# Nanobody changes at the interface with an ArsR family regulator

The target was a DNA-binding transcriptional regulator of the ArsR family, from Actinomycetes.

Target sequence: MGHGVEGRTAPAASLDPVSAVKVAETLQALASPNRLLILTRLRQSPCTVTDLSAAVGMEQPAVSNQLRLLRTLGLVAGDRSGRNIVYRLYDGHVAQLLDEAVYHIEHLRLGARDVG

Starting nanobody, numbered sequentially rather than by an antibody scheme: QVQLQESGGGLVQAGGSLRLSCAASGFTVSTSIMGWYRQAPGKEREFVAWITSSGNTDYADSVKGRFTISRDNAKNTVYLQMNSLKPEDTAVYYCARLLLGPPGIEYYWGQGTQVTVSS

Computed backbone of the complex, before any changes:
């Protein structure tokens, strides 16, 4: 309930056409069920490719390829821990973005049930 | 109608440098995710570098610090500056446009340009 328009301050700067392309690229990265599953698992806690592969049911090479993309786009970060890389969401803004998307869909589901 | 034309490959001595170019048509480089991949004989095509529309870059570990991806938006062209070349960098280098879709990443490839590094 605290995620309505009234609950957030709008960004200070207006969105120009160049920035709109960059924002659109970020949102396009979220437009994949597999990428969303990876990101929402990382929302819970940092983990390795092996842990992600098991959690989301994808082969390790496929998960690694998606993580490289997400890292390049600034949605995840990876830190070396021994021979492994431990991945996490880039920051709290990415976490909030994911939360708002999930919350909005749940809000629509509850509304459709009331109508229907 | 999407076309990618690589150029700048050739034979170079170990320790030398080359700059690859990828001229794009049918789409705008500055609003796309662009990349370089390479394929050595008998091996799978492997990631080298990416540049996003926002200008963020990433590199394969084997080339970090030696290779730099960049672009010239006015020329609709992507570059790969390759310094401190090693014989293991010998491969056909491909420019790619990456499209993000629901199933994953789709690639549009150029024809490739041969880079040969002699010891």
């Amino acid at each position: 309930m605290g995620h309505g328009v009234e609950g957030r301050t709008a960004p200070a700067a207006s969105l120009d056409p160049v920035s709109a392309v960059k924002v659109a690229e970020t949102l396009q990265a979220l437009a994949s069920p597999n990428r969303l599953l990876i990101l929402t698992r990382l929302r819970q806690s940092p983990c390795t490719v092996t842990d992600l592969s098991a959690a989301v049911g994808m082969e390790q090479p496929a998960v690694s390829n998606q993580l490289r993309l997400l890292r390049t786009l600034g949605l995840v970060a990876g830190d070396r821990s021994g021979r492994n890389i431990v991945y996490r969401l880039y920051d709290g803004h990415v976490a909030q973005l994911l939360d708002e998307a999930v919350y909005h869909i749940e809000h629509l589901r509850l509304g459709a049930r009331d109508v229907g | 109608q999407v076309q990618l034309q690589e150029s700048g490959g050739g034979l170079v001595q170990a320790g030398g440098s080359l700059r690859l170019s990828c001229a794009a048509s049918g789409f705008t480089v500055s609003t796309s995710i662009m990349g370089w991949y390479r394929q050595a004989p008998g091996k799978e095509r492997e990631f080298v570098a990416w540049i996003t529309s926002s200008g963020n870059t990433d590199y394969a570990d084997s080339v970090k610090g030696r290779f730099t991806i960049s672009r010239d938006n006015a020329k609709n062209t992507v570059y790969l500056q390759m310094n401190s070349l090693k014989p293991e960098d010998t491969a056909v280098y491909y420019c790619a446009r990456l499209l993000l879709g629901p199933p994953g990443i789709e690639y549009y490839w150029g024809q490739g340009t041969q880079v040969t590094v002699s010891s």

All structures here were modeled, and every effect on binding is a prediction drawn from them, not a measurement.

## CDR3 and the far end of CDR2

Step 1 made the binder changes Y59->T and L100->R. Y59 had only grazed target R68, while L100 in CDR3 had packed against target Q28, A29 and L69 and made a backbone hydrogen bond to Q28. Computed binding went down sharply, and the variant had no reliable bound pose. A charged arginine probably fitted poorly on this largely nonpolar patch, though the two changes were not separated.

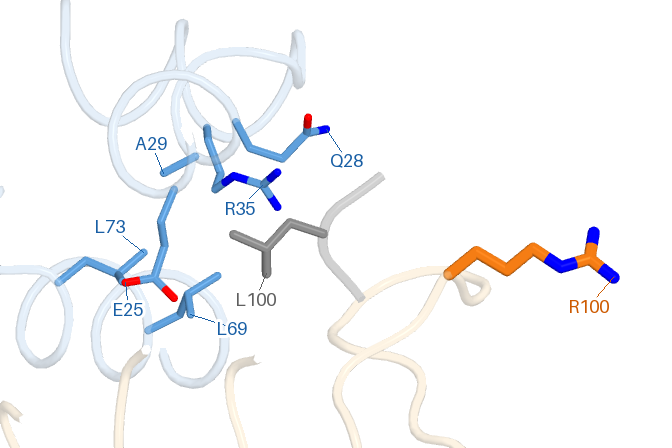
L100->R overlaid on the earlier design's pose, with the old side chain gray, the new one orange, and target residues including Q28, A29 and L69 blue. Only one of the repeated predictions is pictured each time, with dashes for its possible hydrogen bonds; a bond that most other predictions lack is treated as absent in the text.

Step 2 paired T57->N with P102->L. T57 had lain at the edge of target T72, and the P102 backbone had hydrogen-bonded to target S32. The variant ranked level with the parent sequence, still the starting design, and was not kept. N57 stayed peripheral, and L102 packed against S32 in place of the hydrogen bond, apparently an even trade.

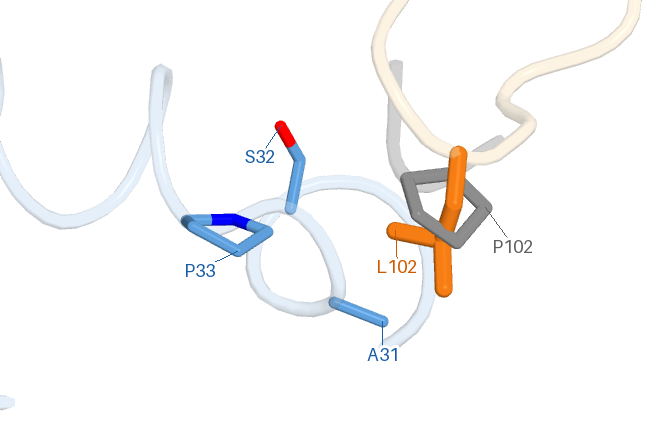
P102->L beside target A31, S32 and P33.

## The CDR2 tip and target K22 and E25

Step 3 introduced T52->N and S54->D. T52 had rested on target T72 and L73, and S54 on target K22. The pair was predicted to weaken binding greatly, and no dependable pose emerged. Asparagine may have been too polar beside L73, and aspartate, despite the nearby lysine, may have been repelled by target E25.

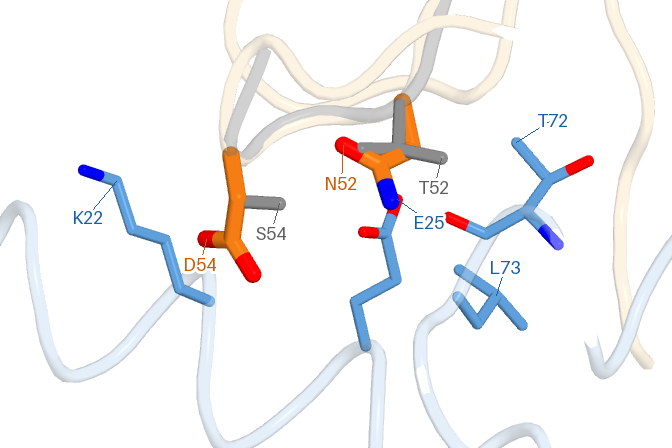
T52->N and S54->D overlaid on the parent's pose, with target K22, E25, T72 and L73.

Step 4 tried S54->T and Y59->E, where S54 had contacted target K22 and Y59 had brushed target R68. Computed binding held steady, and the parent sequence stayed. T54 kept the K22 contact, as expected of a similar small hydroxyl side chain. E59 hardly reached R68 and formed no salt bridge.

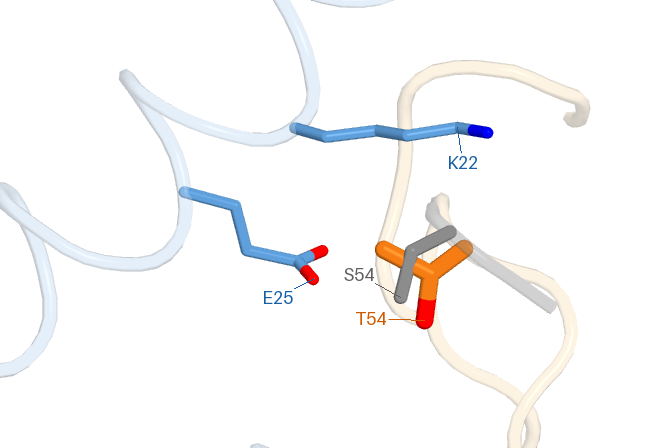
S54->T with target K22 and E25.

Step 5 combined S53->H with S54->T. S53 had hydrogen-bonded to target E25 through both backbone and side chain, next to the contact between S54 and target K22. This variant ranked lower and could not be placed with confidence. Since T54 had been tolerated in step 4, the bulky histidine ring was the likelier cause.

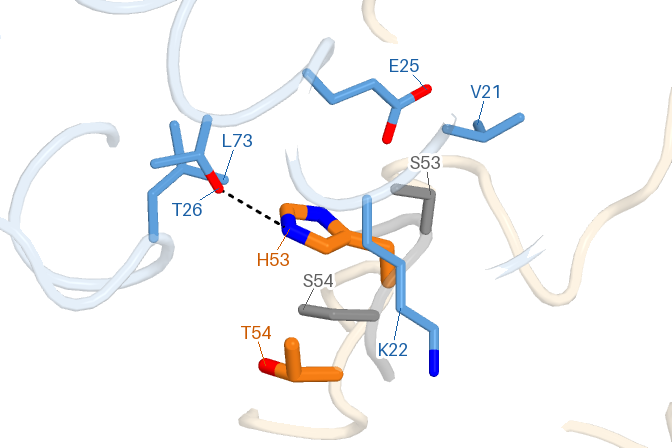
S53->H and S54->T near target V21, K22, E25 and T26.

Step 6 made T52->V and S53->I, replacing the threonine that lay on target T72 and L73 and the serine bonded to target E25. The variant was predicted to bind better and became the parent sequence. V52 held both old contacts and also reached E25. I53 gave up the side-chain hydrogen bond but kept the backbone one and packed against E25. Elsewhere, binder W50 gained a hydrogen bond to target T72 and the S54 backbone gained one to E25, while binder T31 and I33 lost their packing on target V21 and E25, respectively. Branched nonpolar side chains plausibly suited L73 and the hydrocarbon stem of E25, but neither change could be credited alone.

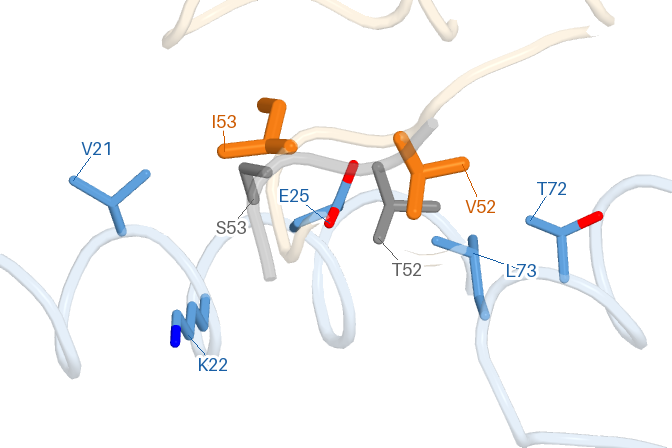
T52->V and S53->I with target E25, T72 and L73.

## Contacts along target N65 to L73 and the S32 loop

Step 7 tested I53->H and D58->S. I53 had packed against target E25 and bonded to it through the backbone. D58 had formed salt bridges with target R68 and R71 and touched T72. Computed binding fell steeply, leaving no trustworthy pose. Histidine at 53 had now appeared in two losing variants, and serine at 58 removed the charge facing the arginines, so both could have contributed.

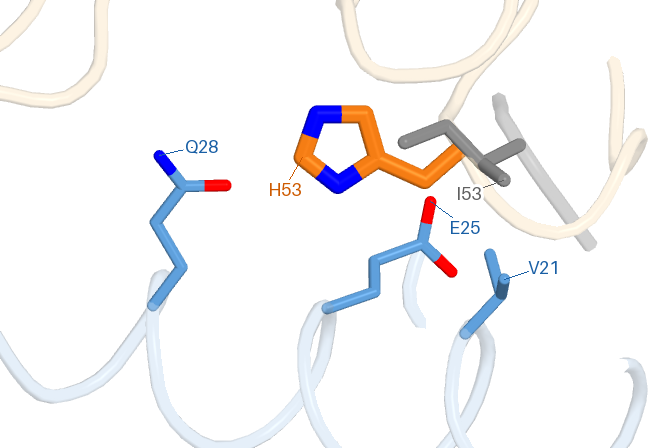
I53->H near target V21, E25 and Q28.

Step 8 brought in T57->S and G101->Q. Both old residues had made only faint contact, T57 with target T72 and G101 with target A31, S32 and R35. The ranking hardly moved, and neither change was carried forward. S57 remained marginal, Q101 found no lasting partner, and binder P102 lost its backbone bond to S32. That bond seemed dispensable, as in step 2.

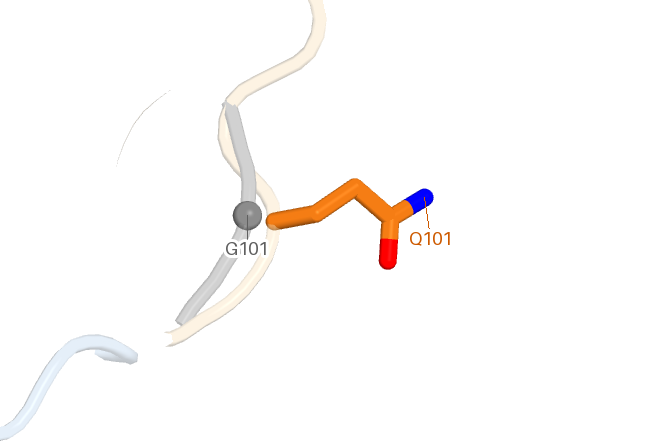
G101->Q, with no target residue near enough to be drawn.

Step 9 made V52->I and I105->L. V52 had sat against target E25, T72 and L73, and I105 against target L69. Predicted binding was essentially unchanged, so the parent sequence stood. I52 touched the same residues, suggesting room for one more carbon. L105 only skimmed target N65, Q66 and L69, with no evident cost.

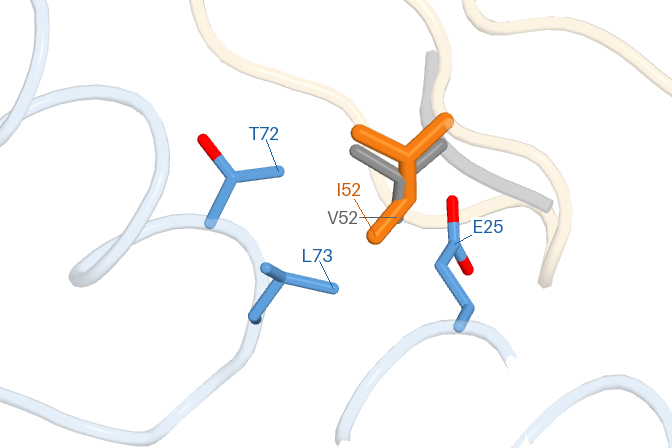
V52->I among target E25, T72 and L73.

Step 10 paired N56->A with P102->Y. N56 had packed against target T72 and hydrogen-bonded to its backbone, and P102 had made its backbone bond to target S32. The variant ranked alongside the parent sequence and was set aside. A56 kept little contact with T72, while Y102 lay against target P33 and the backbone of binder P103 took over the S32 bond. Either the N56 contacts mattered little or the new CDR3 contacts offset their loss.

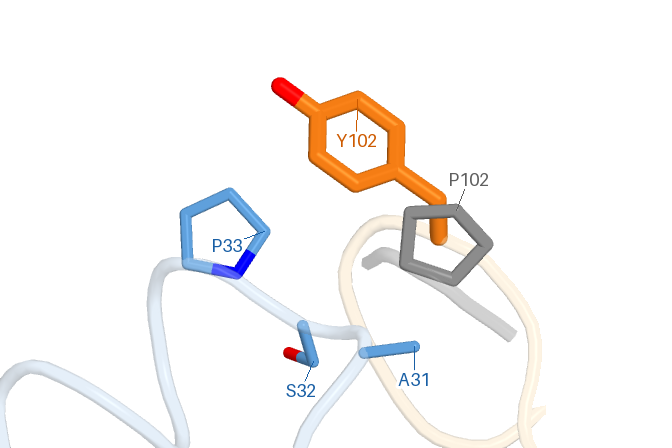
P102->Y next to target A31, S32 and P33.

Step 11 introduced W50->S and P102->M. W50 had spanned target R68, L69 and T72, with a hydrogen bond to T72, and P102 had bonded to target S32. The changes were predicted to weaken binding. S50 scarcely reached T72, the salt bridge from binder D58 to R68 broke, and binder Y107 lost its hydrogen bond to target N65. M102 kept the S32 bond and added packing on target P33. Binder I33 also gained contact with target L69, as did L100 and G101 with target R35. Because position 102 had tolerated other large residues, losing the broad indole surface was the more likely explanation.

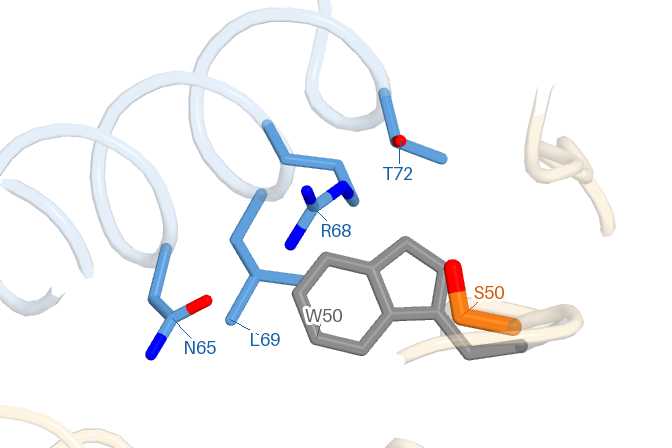
W50->S facing target N65, R68, L69 and T72.

## CDR2 and CDR3 along target K22 to A29

Step 12 made S54->Q and P103->S. S54 had touched target K22 and made a backbone bond to target E25, whereas P103 had only brushed target N34. Computed binding went up, and both changes entered the parent sequence. Q54 retained the serine's contacts and added hydrogen bonds to the K22 backbone, to E25 and to target T26. S103 had no persistent contact. The longer side chain, ending in an amide that can both donate and accept hydrogen bonds, probably explained the gain, although an effect of S103 on loop shape was not excluded.

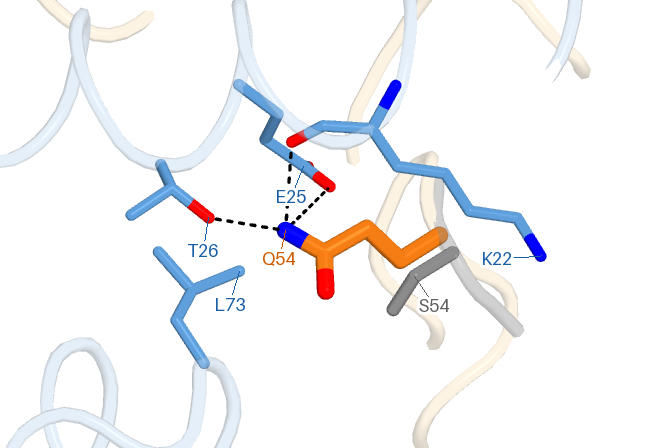
S54->Q with target K22, E25, T26 and L73.

Step 13 tried L100->N and G104->D. L100 had covered target Q28, A29 and L69, and G104 had been just within reach of target R35. The variant was predicted to bind worse. N100 made only glancing contact with Q28, R35 and L69, and binder Y59 lost a backbone bond to target R68. New hydrogen bonds joined D104 to target Q66 and the S103 backbone to target N34, but these apparently could not replace the leucine's nonpolar packing.

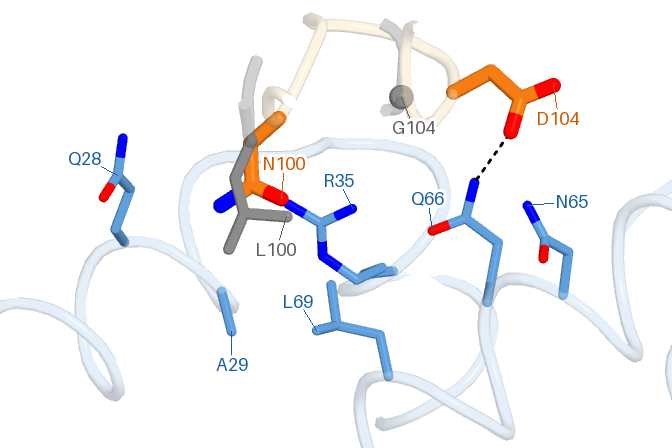
L100->N and G104->D with target Q28, A29, R35, Q66 and L69.

Step 14 combined V52->Y with L100->K. V52 had fitted against target E25, T72 and L73, and L100 against target Q28, A29 and L69. The result ranked far lower, with no credible bound arrangement. Tyrosine may have been too large for a site that accepted valine and isoleucine. Lysine, like arginine and asparagine before it, put a polar group where leucine seemed preferred.

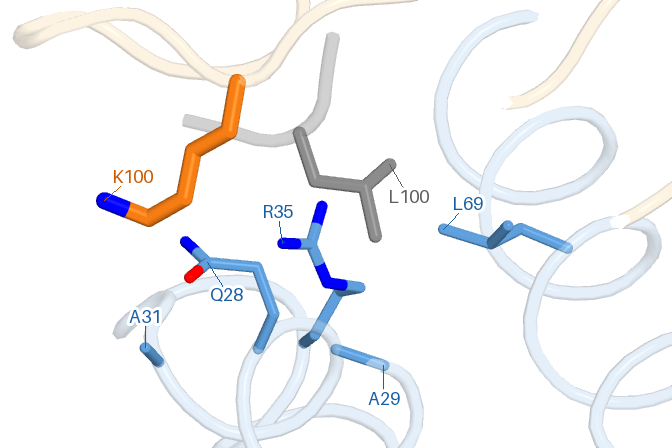
L100->K overlaid on the parent's pose, near target Q28, A29, R35 and L69.

Step 15 made I33->T in CDR1 and I53->L in CDR2. I33 had lightly touched target E25 and L69, and I53 had packed against E25 and made a backbone bond to it. Computed binding dropped a long way. Yet L53 kept both interactions, T33 still grazed E25, and the only loss elsewhere was the packing of binder L100 on target A29. The contacts did not explain so large a fall.

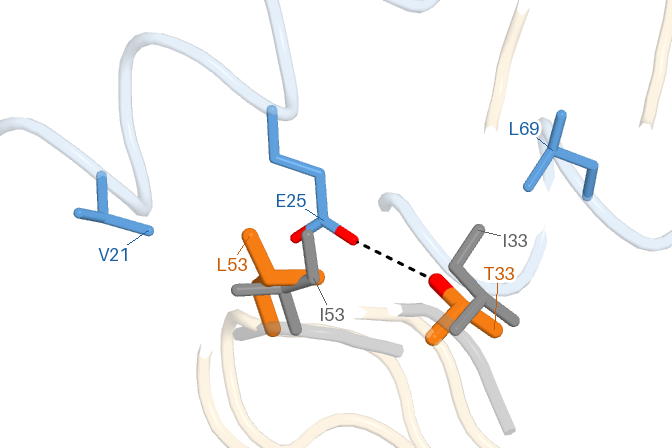
I53->L and I33->T with target V21, E25 and L69.

Step 16 tested V52->Y and I53->K. Both old residues had pressed against target E25, and V52 also against target T72 and L73. The variant was predicted to bind much worse, and its pose was too uncertain to read. Placing a lysine near E25 was therefore not enough to support this pair. Crowding by tyrosine, loss of the isoleucine's packing, or both may have been responsible.

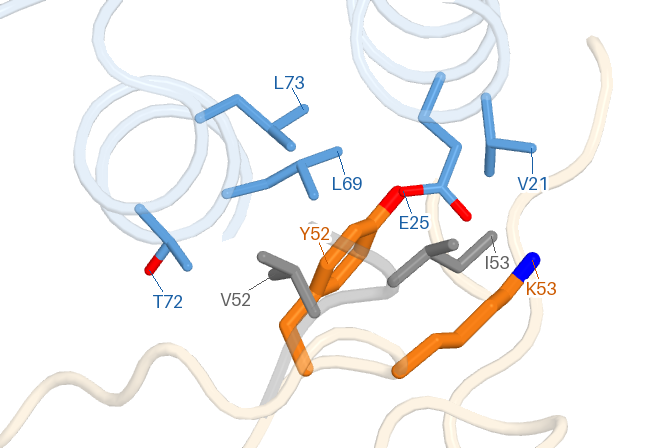
V52->Y and I53->K near target V21, E25, T72 and L73.

## Around target R68, L69 and T72

Step 17 introduced T57->I and I105->L. T57 had bordered target T72, and I105 had leaned on target L69. Computed binding stayed about where it was, and the parent sequence was retained. I57 remained on the fringe, and L105 again made only slight contact with target N65, Q66 and L69. Binder L100 lost its packing on target A29 here too, so that loss alone was unlikely to account for step 15.

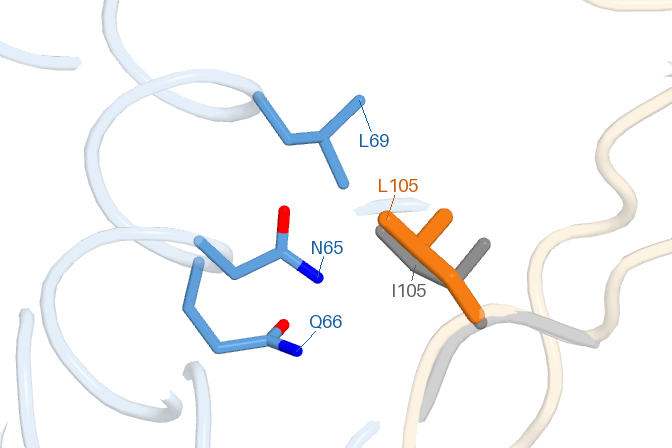
I105->L beside target N65, Q66 and L69.

Step 18 paired T57->Y with D58->Q. T57 had hardly met target T72, while D58 had packed on it and formed salt bridges with target R68 and R71. The variant ranked lower. Q58 packed against R68 and T72 without either salt bridge, Y57 stayed peripheral, and binder Y59 lost its backbone bond to R68. Position 57 had tolerated varied residues, which pointed to the missing negative charge at 58.

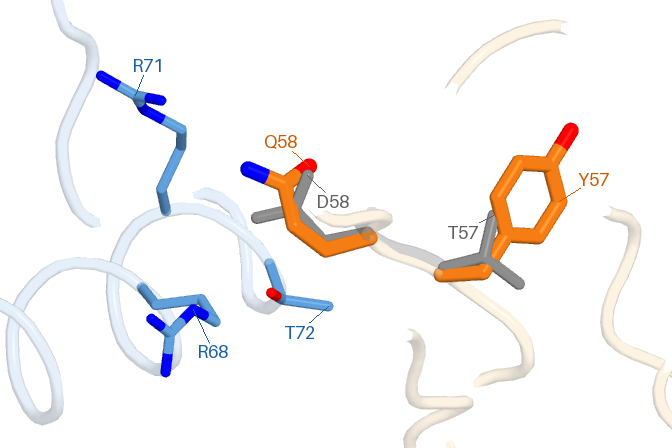
D58->Q and T57->Y with target R68, R71 and T72.

Step 19 made V52->I and Q54->S. V52 had contacted target E25, T72 and L73, and Q54 had hydrogen-bonded to target K22, E25 and T26. Computed binding went down. I52 kept the valine's contacts. S54 still touched K22 and bonded to E25, but the bonds to T26 and the K22 backbone were gone. Binder N56 also lost its packing on T72, and L100 its backbone bond to target Q28. With I52 tolerated in step 9, the shorter reach of serine was the probable cause.

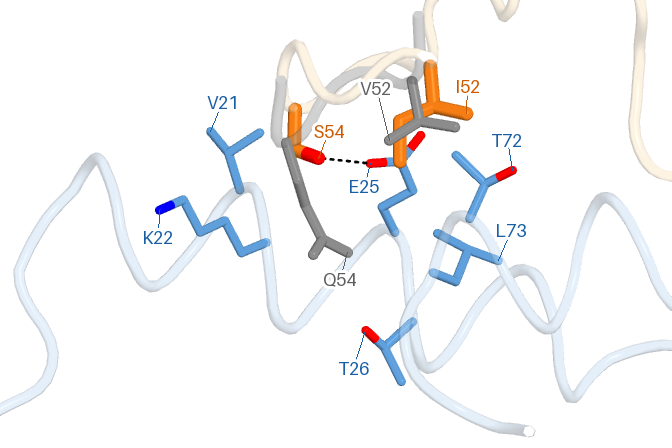
Q54->S and V52->I with target K22, E25, T26, T72 and L73.

## The whole interface

The best design was the parent sequence from step 12, carrying T52->V, S53->I, S54->Q and P103->S. It ranked far higher than the starting nanobody, and its interface was predicted with moderate confidence.

Final sequence: QVQLQESGGGLVQAGGSLRLSCAASGFTVSTSIMGWYRQAPGKEREFVAWIVIQGNTDYADSVKGRFTISRDNAKNTVYLQMNSLKPEDTAVYYCARLLLGPSGIEYYWGQGTQVTVSS

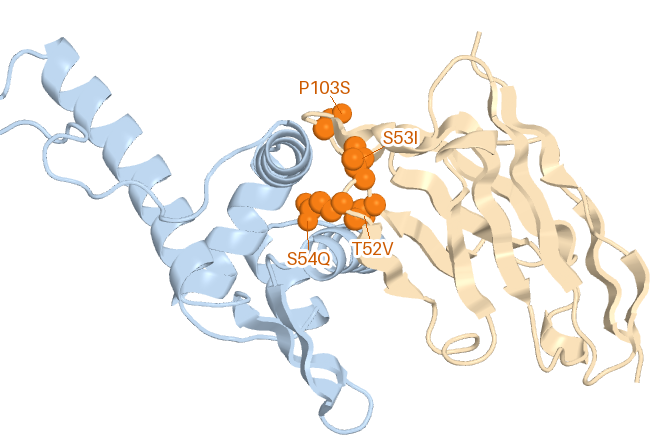
The whole final complex, with the target pale blue, the binder pale orange, and side chains that differ from the start as orange spheres.

The predictions favored an interface carried mainly by CDR2, with a nonpolar anchor in CDR3. In CDR2, that meant a broad aromatic W50 across target R68, L69 and T72, valine or isoleucine at 52 against target E25, T72 and L73, and isoleucine at 53 against E25. They also favored a long neutral amide at 54, reaching target K22, E25 and T26, and an acidic residue at 58, facing target R68 and R71. In CDR3, they favored leucine at 100 on target Q28, A29 and L69. Binder positions 57 and 102 accepted varied side chains with little predicted effect.

Because changes came in pairs, the choices to avoid remained inferences. Lower computed binding accompanied polar or charged residues at binder position 100, serine at 50, asparagine or tyrosine at 52, aspartate or a return to serine at 54, and loss of the charge at 58. It also accompanied histidine or lysine at 53, and even the conservative I53->L when made together with I33->T.